# Minibinder substitutions against a Flavobacteriales sorting domain protein

The target was the secretion system C-terminal sorting domain-containing protein from Flavobacteriales.

Target sequence: MKKTLFLLTFLSNFIFAQNAELFSNNWYISQITTNGQTVTTPVMAYNISASNFVQNGSAYNFNSKYFNTATANITFSPTLNSFTKNGGGCTLADYWGTNMTAVQDFDQKNCDFYVGNLSVPAPTGTVYNYQILTNGSSKTLIITNPSSGTQIFYNNIFLGTKDISLKKSLKIYPNPVKDFLTIENIERNLNLKIYETSGKLVYETLTKDKSVRIDVTQFQKGQYILMIENFKTEFFIKN

Starting binder sequence: MRPTVEFDYGEDMKKVLEKFDEKAKELFEKYTKELGPDVEQFFFLFKEGGKYIIQAKIIWNGKILEEEEELDV

Every structure and outcome described here was predicted, and none rests on a binding measurement.

## The binder's strands and N-terminal loop

The first design, F43L/K57F, scored far below the starting binder. Originally, binder F43 had paired its backbone with target D94 and rested against target W96, while binder K57 had hydrogen-bonded to target Y46. Leucine lacks the aromatic ring and phenylalanine cannot donate that bond, but the variant could not be placed reliably, and either change may have been responsible.

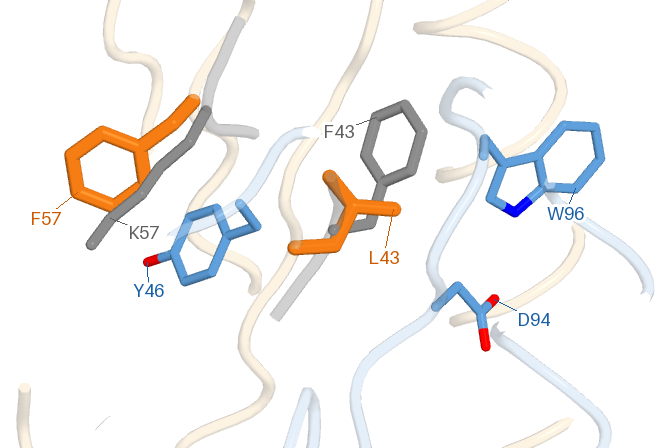
Binder F43L/K57F overlaid on the earlier pose near target Y46, D94 and W96, with old side chains gray, new ones orange and target residues blue. Throughout, dashed lines are the polar contacts of just the one model drawn; the discussion ignores those that don't recur across predictions.

Y9F/L17V/I59L was also a much poorer predicted binder than the start. In the binder, loop residue Y9 had lain against target L118, first-helix L17 had met target L92, and second-strand I59 had grazed target A45. The shorter valine may have left target L92 less covered, although no dependable pose was available to check this.

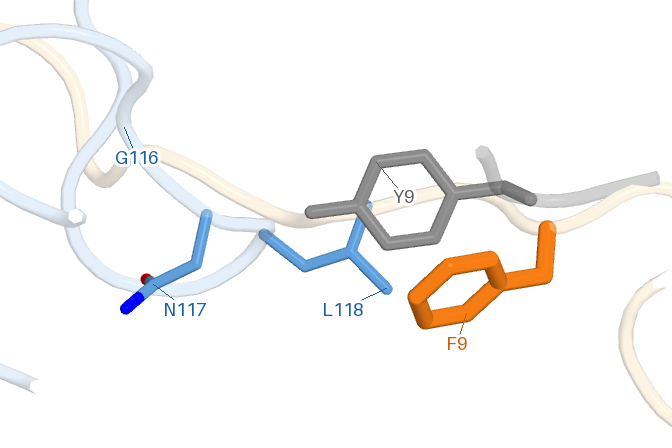
Binder Y9F overlaid on the earlier pose near target G116, N117 and L118.

T4E/E6M/F7N scored far above the start and became the best design so far. All three positions lay in the binder's N-terminal loop. Binder E6 had contacted target G89 and C90, whereas M6 also reached target T71 and T91. Binder E4 still touched target T91, and binder N7 retained both the backbone bond to target C90 and the contact with target L92. Flexible, nonpolar methionine plausibly suited this uncharged patch better than glutamate, but its contribution was not isolated.

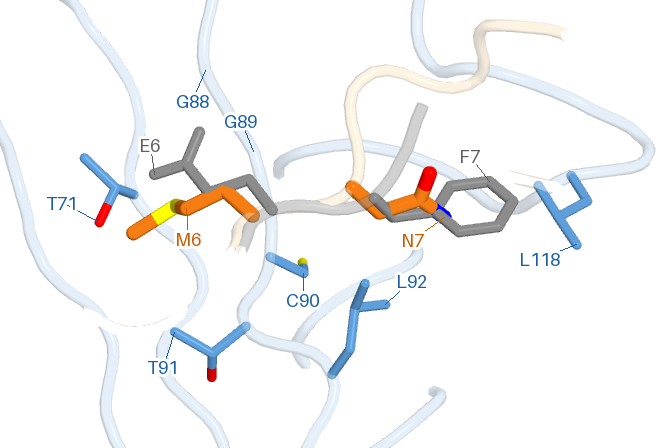
Binder E6M/F7N with target T71, G89, C90, T91 and L92.

## The surface around target D94 and W96

With F28Y/F43V/F44Y, the design scored far below the best so far. Binder helix position 28 stayed against target W96. On the binder's first strand, V43 kept its backbone bond but lost its packing against target D94 and W96, while Y44 kept target A93 but lost target Y46 and F67. Valine was perhaps too short, and the added hydroxyl at position 44 may have fitted poorly among the target's rings.

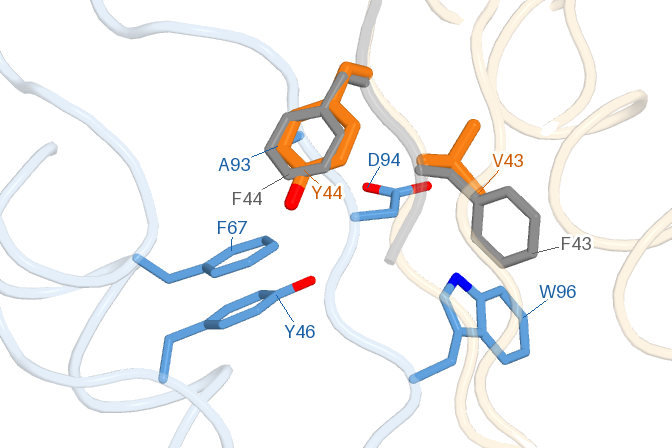
Binder F43V/F44Y with target Y46, F67, A93, D94 and W96.

F20Y/K57Q gave a better predicted binder, and both substitutions were carried forward alongside T4E/E6M/F7N. Binder F20 had simply leaned on target D94 from the first helix. Tyrosine preserved that contact and added hydrogen bonds to target D94 and the backbone of target L92. Binder Q57 bonded to target Y46, as lysine had. The new hydroxyl offered the likeliest explanation, though neither substitution was tested alone.

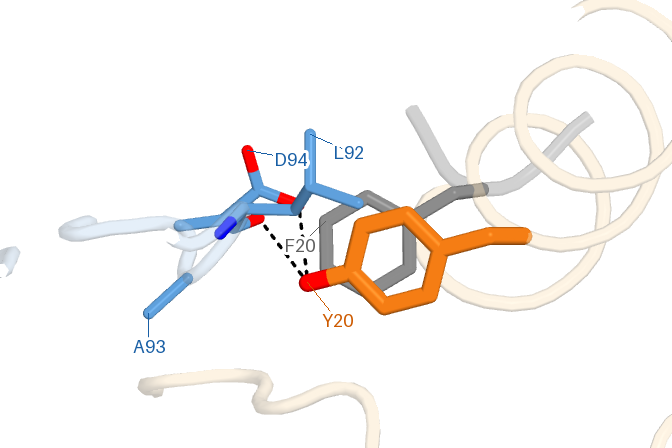
Binder F20Y with target L92, A93 and D94.

F28Y/Q41I/I54V scored below this new best design. Binder Y28 still met target W96, binder I41 kept the first strand's backbone bond to it, and binder position 54 had no lasting target contact before or after. Nevertheless, the pose shifted, and binder E4 and M6 lost contact with target T91.

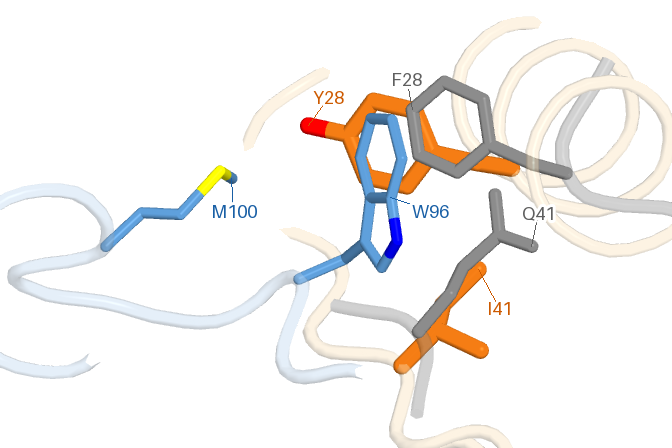
Binder F28Y/Q41I with target W96 and M100.

F28Y/Q41I alone was likewise a poorer predicted binder, so the decline did not require I54V. Both positions kept their contacts with target W96, but the hydrogen bonds from binder Y20 to target D94 and from binder Q57 to target Y46 disappeared. The cost therefore seemed to be indirect.

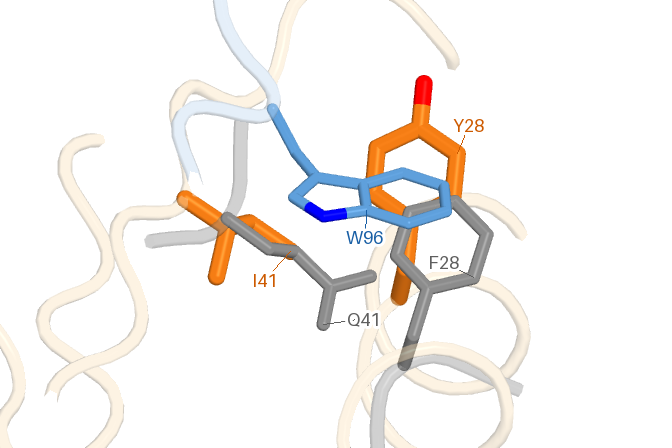
Binder F28Y/Q41I with target W96.

Y20M/F42I scored far below the best design so far and yielded no trustworthy pose. Methionine removed the hydroxyl of binder Y20. Isoleucine replaced the ring of binder F42, which had extended from the first strand to target A45, Y46, F67, Y95 and G97. Either loss could have accounted for the result.

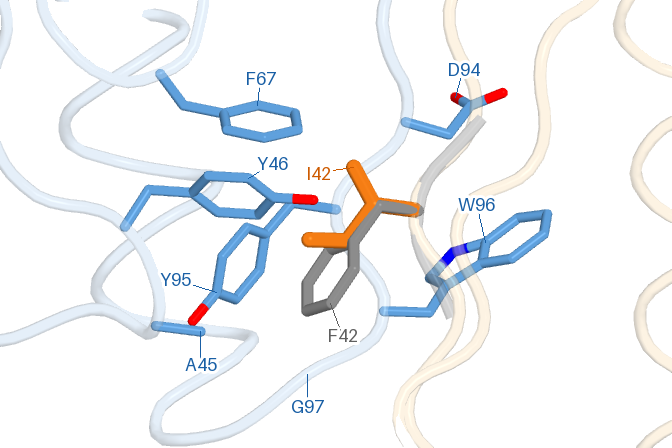
Binder F42I overlaid on the earlier pose near target A45, Y46, F67, Y95 and G97.

D8N/A24K/W60Y scored level with the best design so far and was not retained. Binder helix residue A24 had only brushed target D94 and W96, whereas lysine packed against both and formed a salt bridge with the aspartate. Binder D21 no longer placed a like charge near target D94, but binder Y20 lost its packing there, possibly offsetting the gains. Binder N8 and Y60 made no persistent target contact.

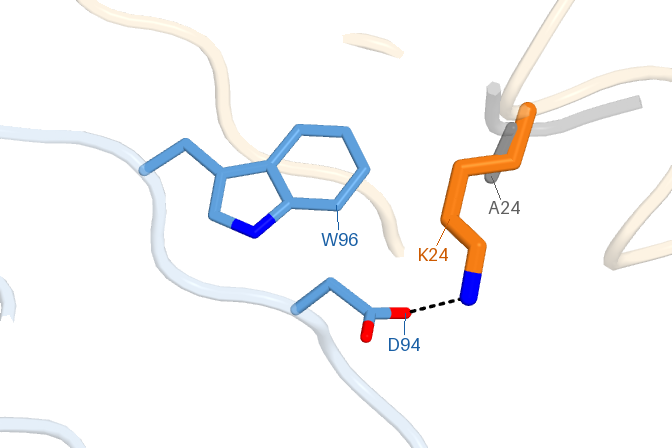
Binder A24K with target D94 and W96.

D8N/A24K also left predicted binding essentially unchanged. The same salt bridge formed and the same packing was lost, indicating that W60Y had mattered little.

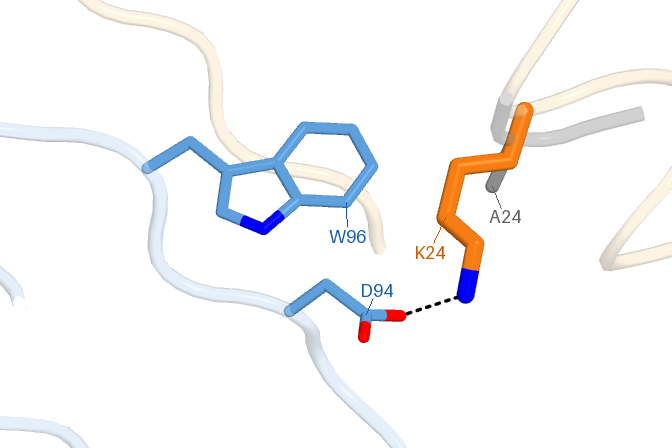
Binder A24K beside target D94 and W96.

## The binder's first strand and neighbouring positions

E4G/Y20L/F42S was a far poorer predicted binder than the best design so far, and its placement was uncertain. Glycine removed the side chain beside target T91, and leucine could not reproduce the hydrogen bonds of binder Y20. Small, polar serine presumably offered little to the target aromatics around binder position 42.

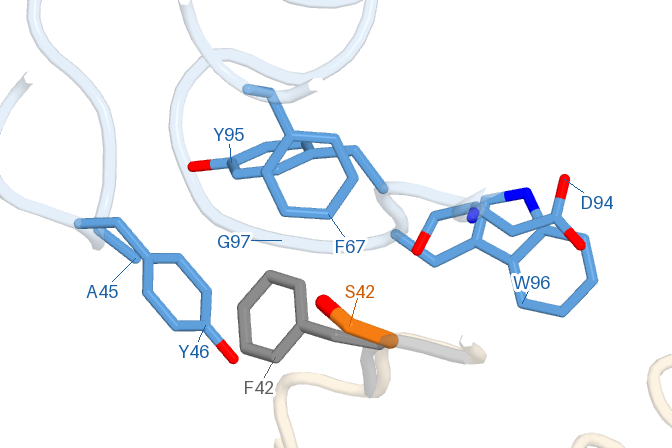
Binder F42S overlaid on the earlier pose near target Y46, F67 and Y95.

E4A/F42V/L45W scored far below as well, again without a reliable pose. This time binder Y20 was intact, which strengthened the suspicion that the ring of binder F42 mattered. However, alanine also shortened the side chain next to target T91, and bulky tryptophan might have crowded the site where binder L45 had lightly touched target L92.

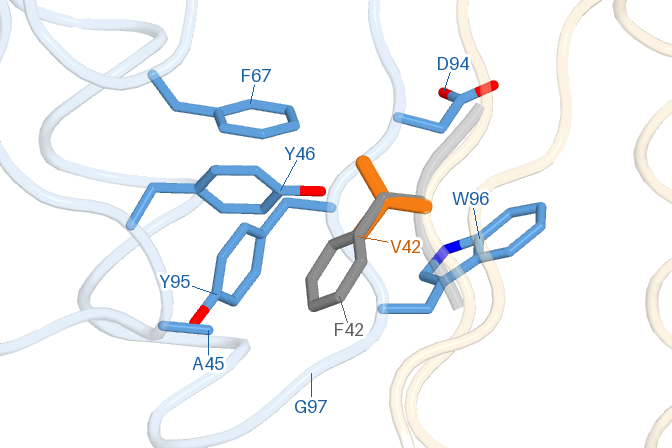
Binder F42V overlaid on the earlier pose near target Y46, F67 and Y95.

For E4Q/F43Y/I59W, predicted binding was comparable to that of the best design so far, which stayed in place. Binder Q4 remained against target T91. Binder Y43 no longer packed against target D94, but kept the backbone bond to it and the contact with target W96, suggesting that either aromatic ring could serve. Binder W59 reached target A45 and Y46, yet the design gained no overall advantage.

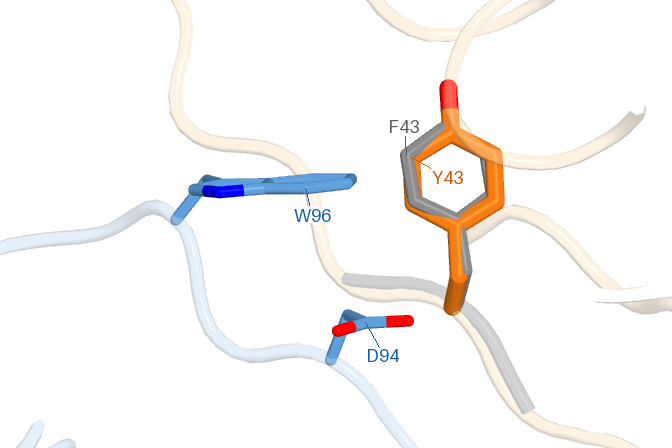
Binder F43Y with target D94 and W96.

## The edges of the interface

Y9D/F28Y/L65I scored about the same as the best design so far and was set aside. Binder position 9 lost its contact with target V115, binder Y28 stayed against target W96, and position 65 on the binder's third strand still made no steady contact. The tolerance of F28Y here pointed to Q41I as the likelier liability in their earlier pairing.

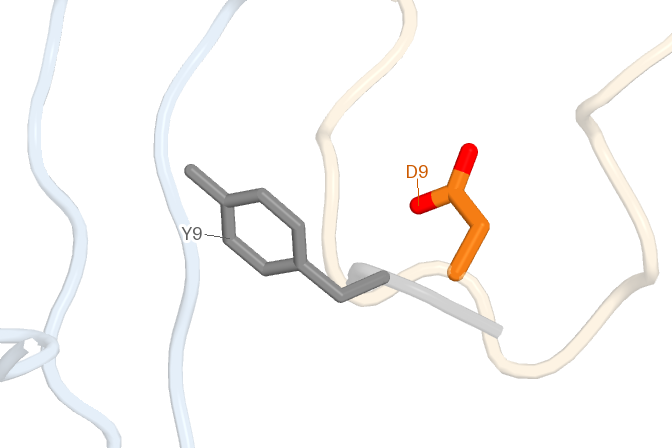
Binder Y9D, with the old binder overlaid on the new pose and no target residue near enough to draw.

N7H/A24L/E40D produced a much poorer predicted binder, which sat differently on the target. Binder H7 lay against target Y46 and F67 instead of pairing with the backbone of target C90, and binder L24 had no stable contact. Binder E40 had touched target G97 and bonded to the backbone of target T98, whereas D40 merely skimmed target P123 and T124. The contacts did not reveal which substitution had caused the move.

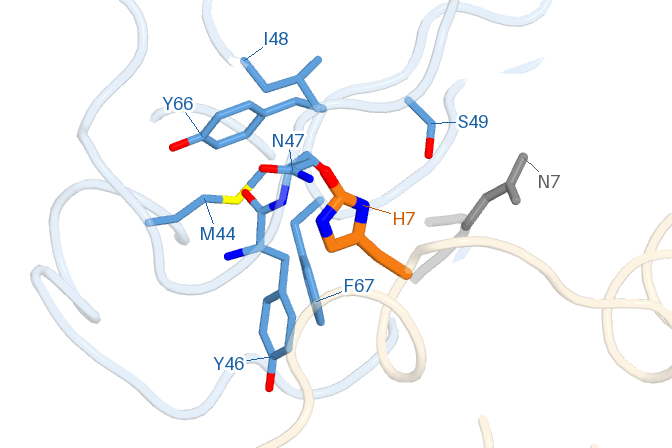
Binder N7H near target Y46, Y66 and F67, with the old binder overlaid on the new pose.

D8N/E40D roughly matched the best design so far and did not replace it. Binder N8 gave up a marginal contact with target G88. Binder D40 kept the glutamate's contacts, reached target A45 and formed a further hydrogen bond to target T98. The shorter acid was thus unlikely to explain the preceding rearrangement by itself.

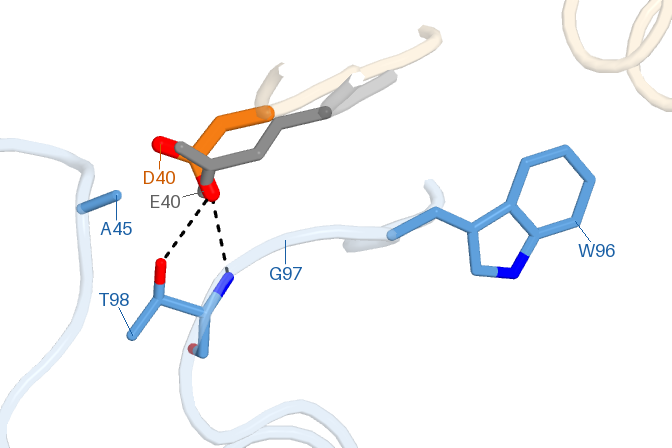
Binder E40D with target A45, W96, G97 and T98.

A24V/Q41V scored below the best design so far and adopted a different pose. Binder V24 met target T91, and binder V41 paired its backbone with target G88 and C90 in place of W96. Together with the Q41I designs, this suggested that β-branched, nonpolar side chains suited position 41 poorly, although its backbone contacts did not explain why.

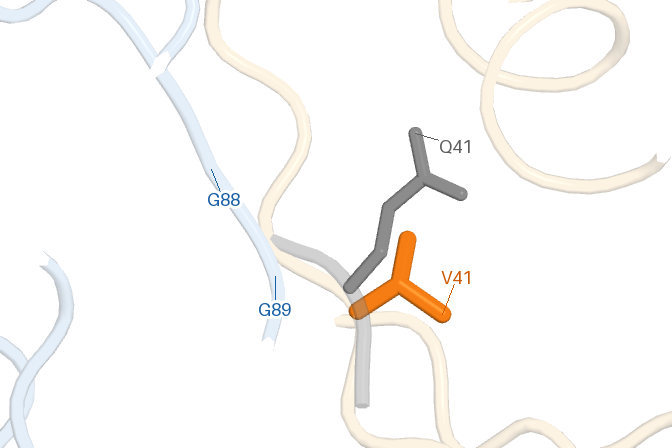
Binder Q41V near target G88 and G89, with the old binder overlaid on the new pose.

## The interface as a whole

The best design overall carried T4E/E6M/F7N/F20Y/K57Q and scored far above the start, with a confidently predicted interface.

Final binder sequence: MRPEVMNDYGEDMKKVLEKYDEKAKELFEKYTKELGPDVEQFFFLFKEGGKYIIQAQIIWNGKILEEEEELDV

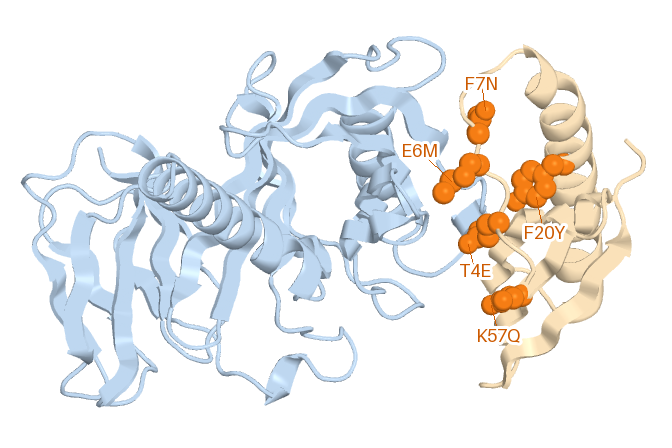
The whole final complex, with the target pale blue, the binder pale orange and side chains that differ from the start as orange spheres.

The predictions favored a binder that followed target C90 to W96, with backbone bonds from binder positions 7, 43 and 41 to target C90, D94 and W96, respectively. Aromatic side chains accompanied this pairing: binder F42 against target Y46, F67 and Y95, binder F44 against target F67 and A93, and phenylalanine or tyrosine at binder positions 28 and 43 against target W96. The higher-scoring combinations placed flexible, nonpolar M6 beside target T71 and T91, hydrogen-bonding Y20 beside target L92 and D94, and polar Q57 beside target Y46. Either acid appeared acceptable at binder position 40, whereas designs with an added salt bridge at 24 or a larger side chain at 59 gained nothing overall.

The predictions disfavored designs with nonaromatic residues at binder positions 20, 42 or 43, or with isoleucine or valine replacing binder Q41. Tyrosine at binder position 44 and histidine at 7 were suspect on thinner evidence. Because these substitutions all came in combination with others, each preference remained an inference.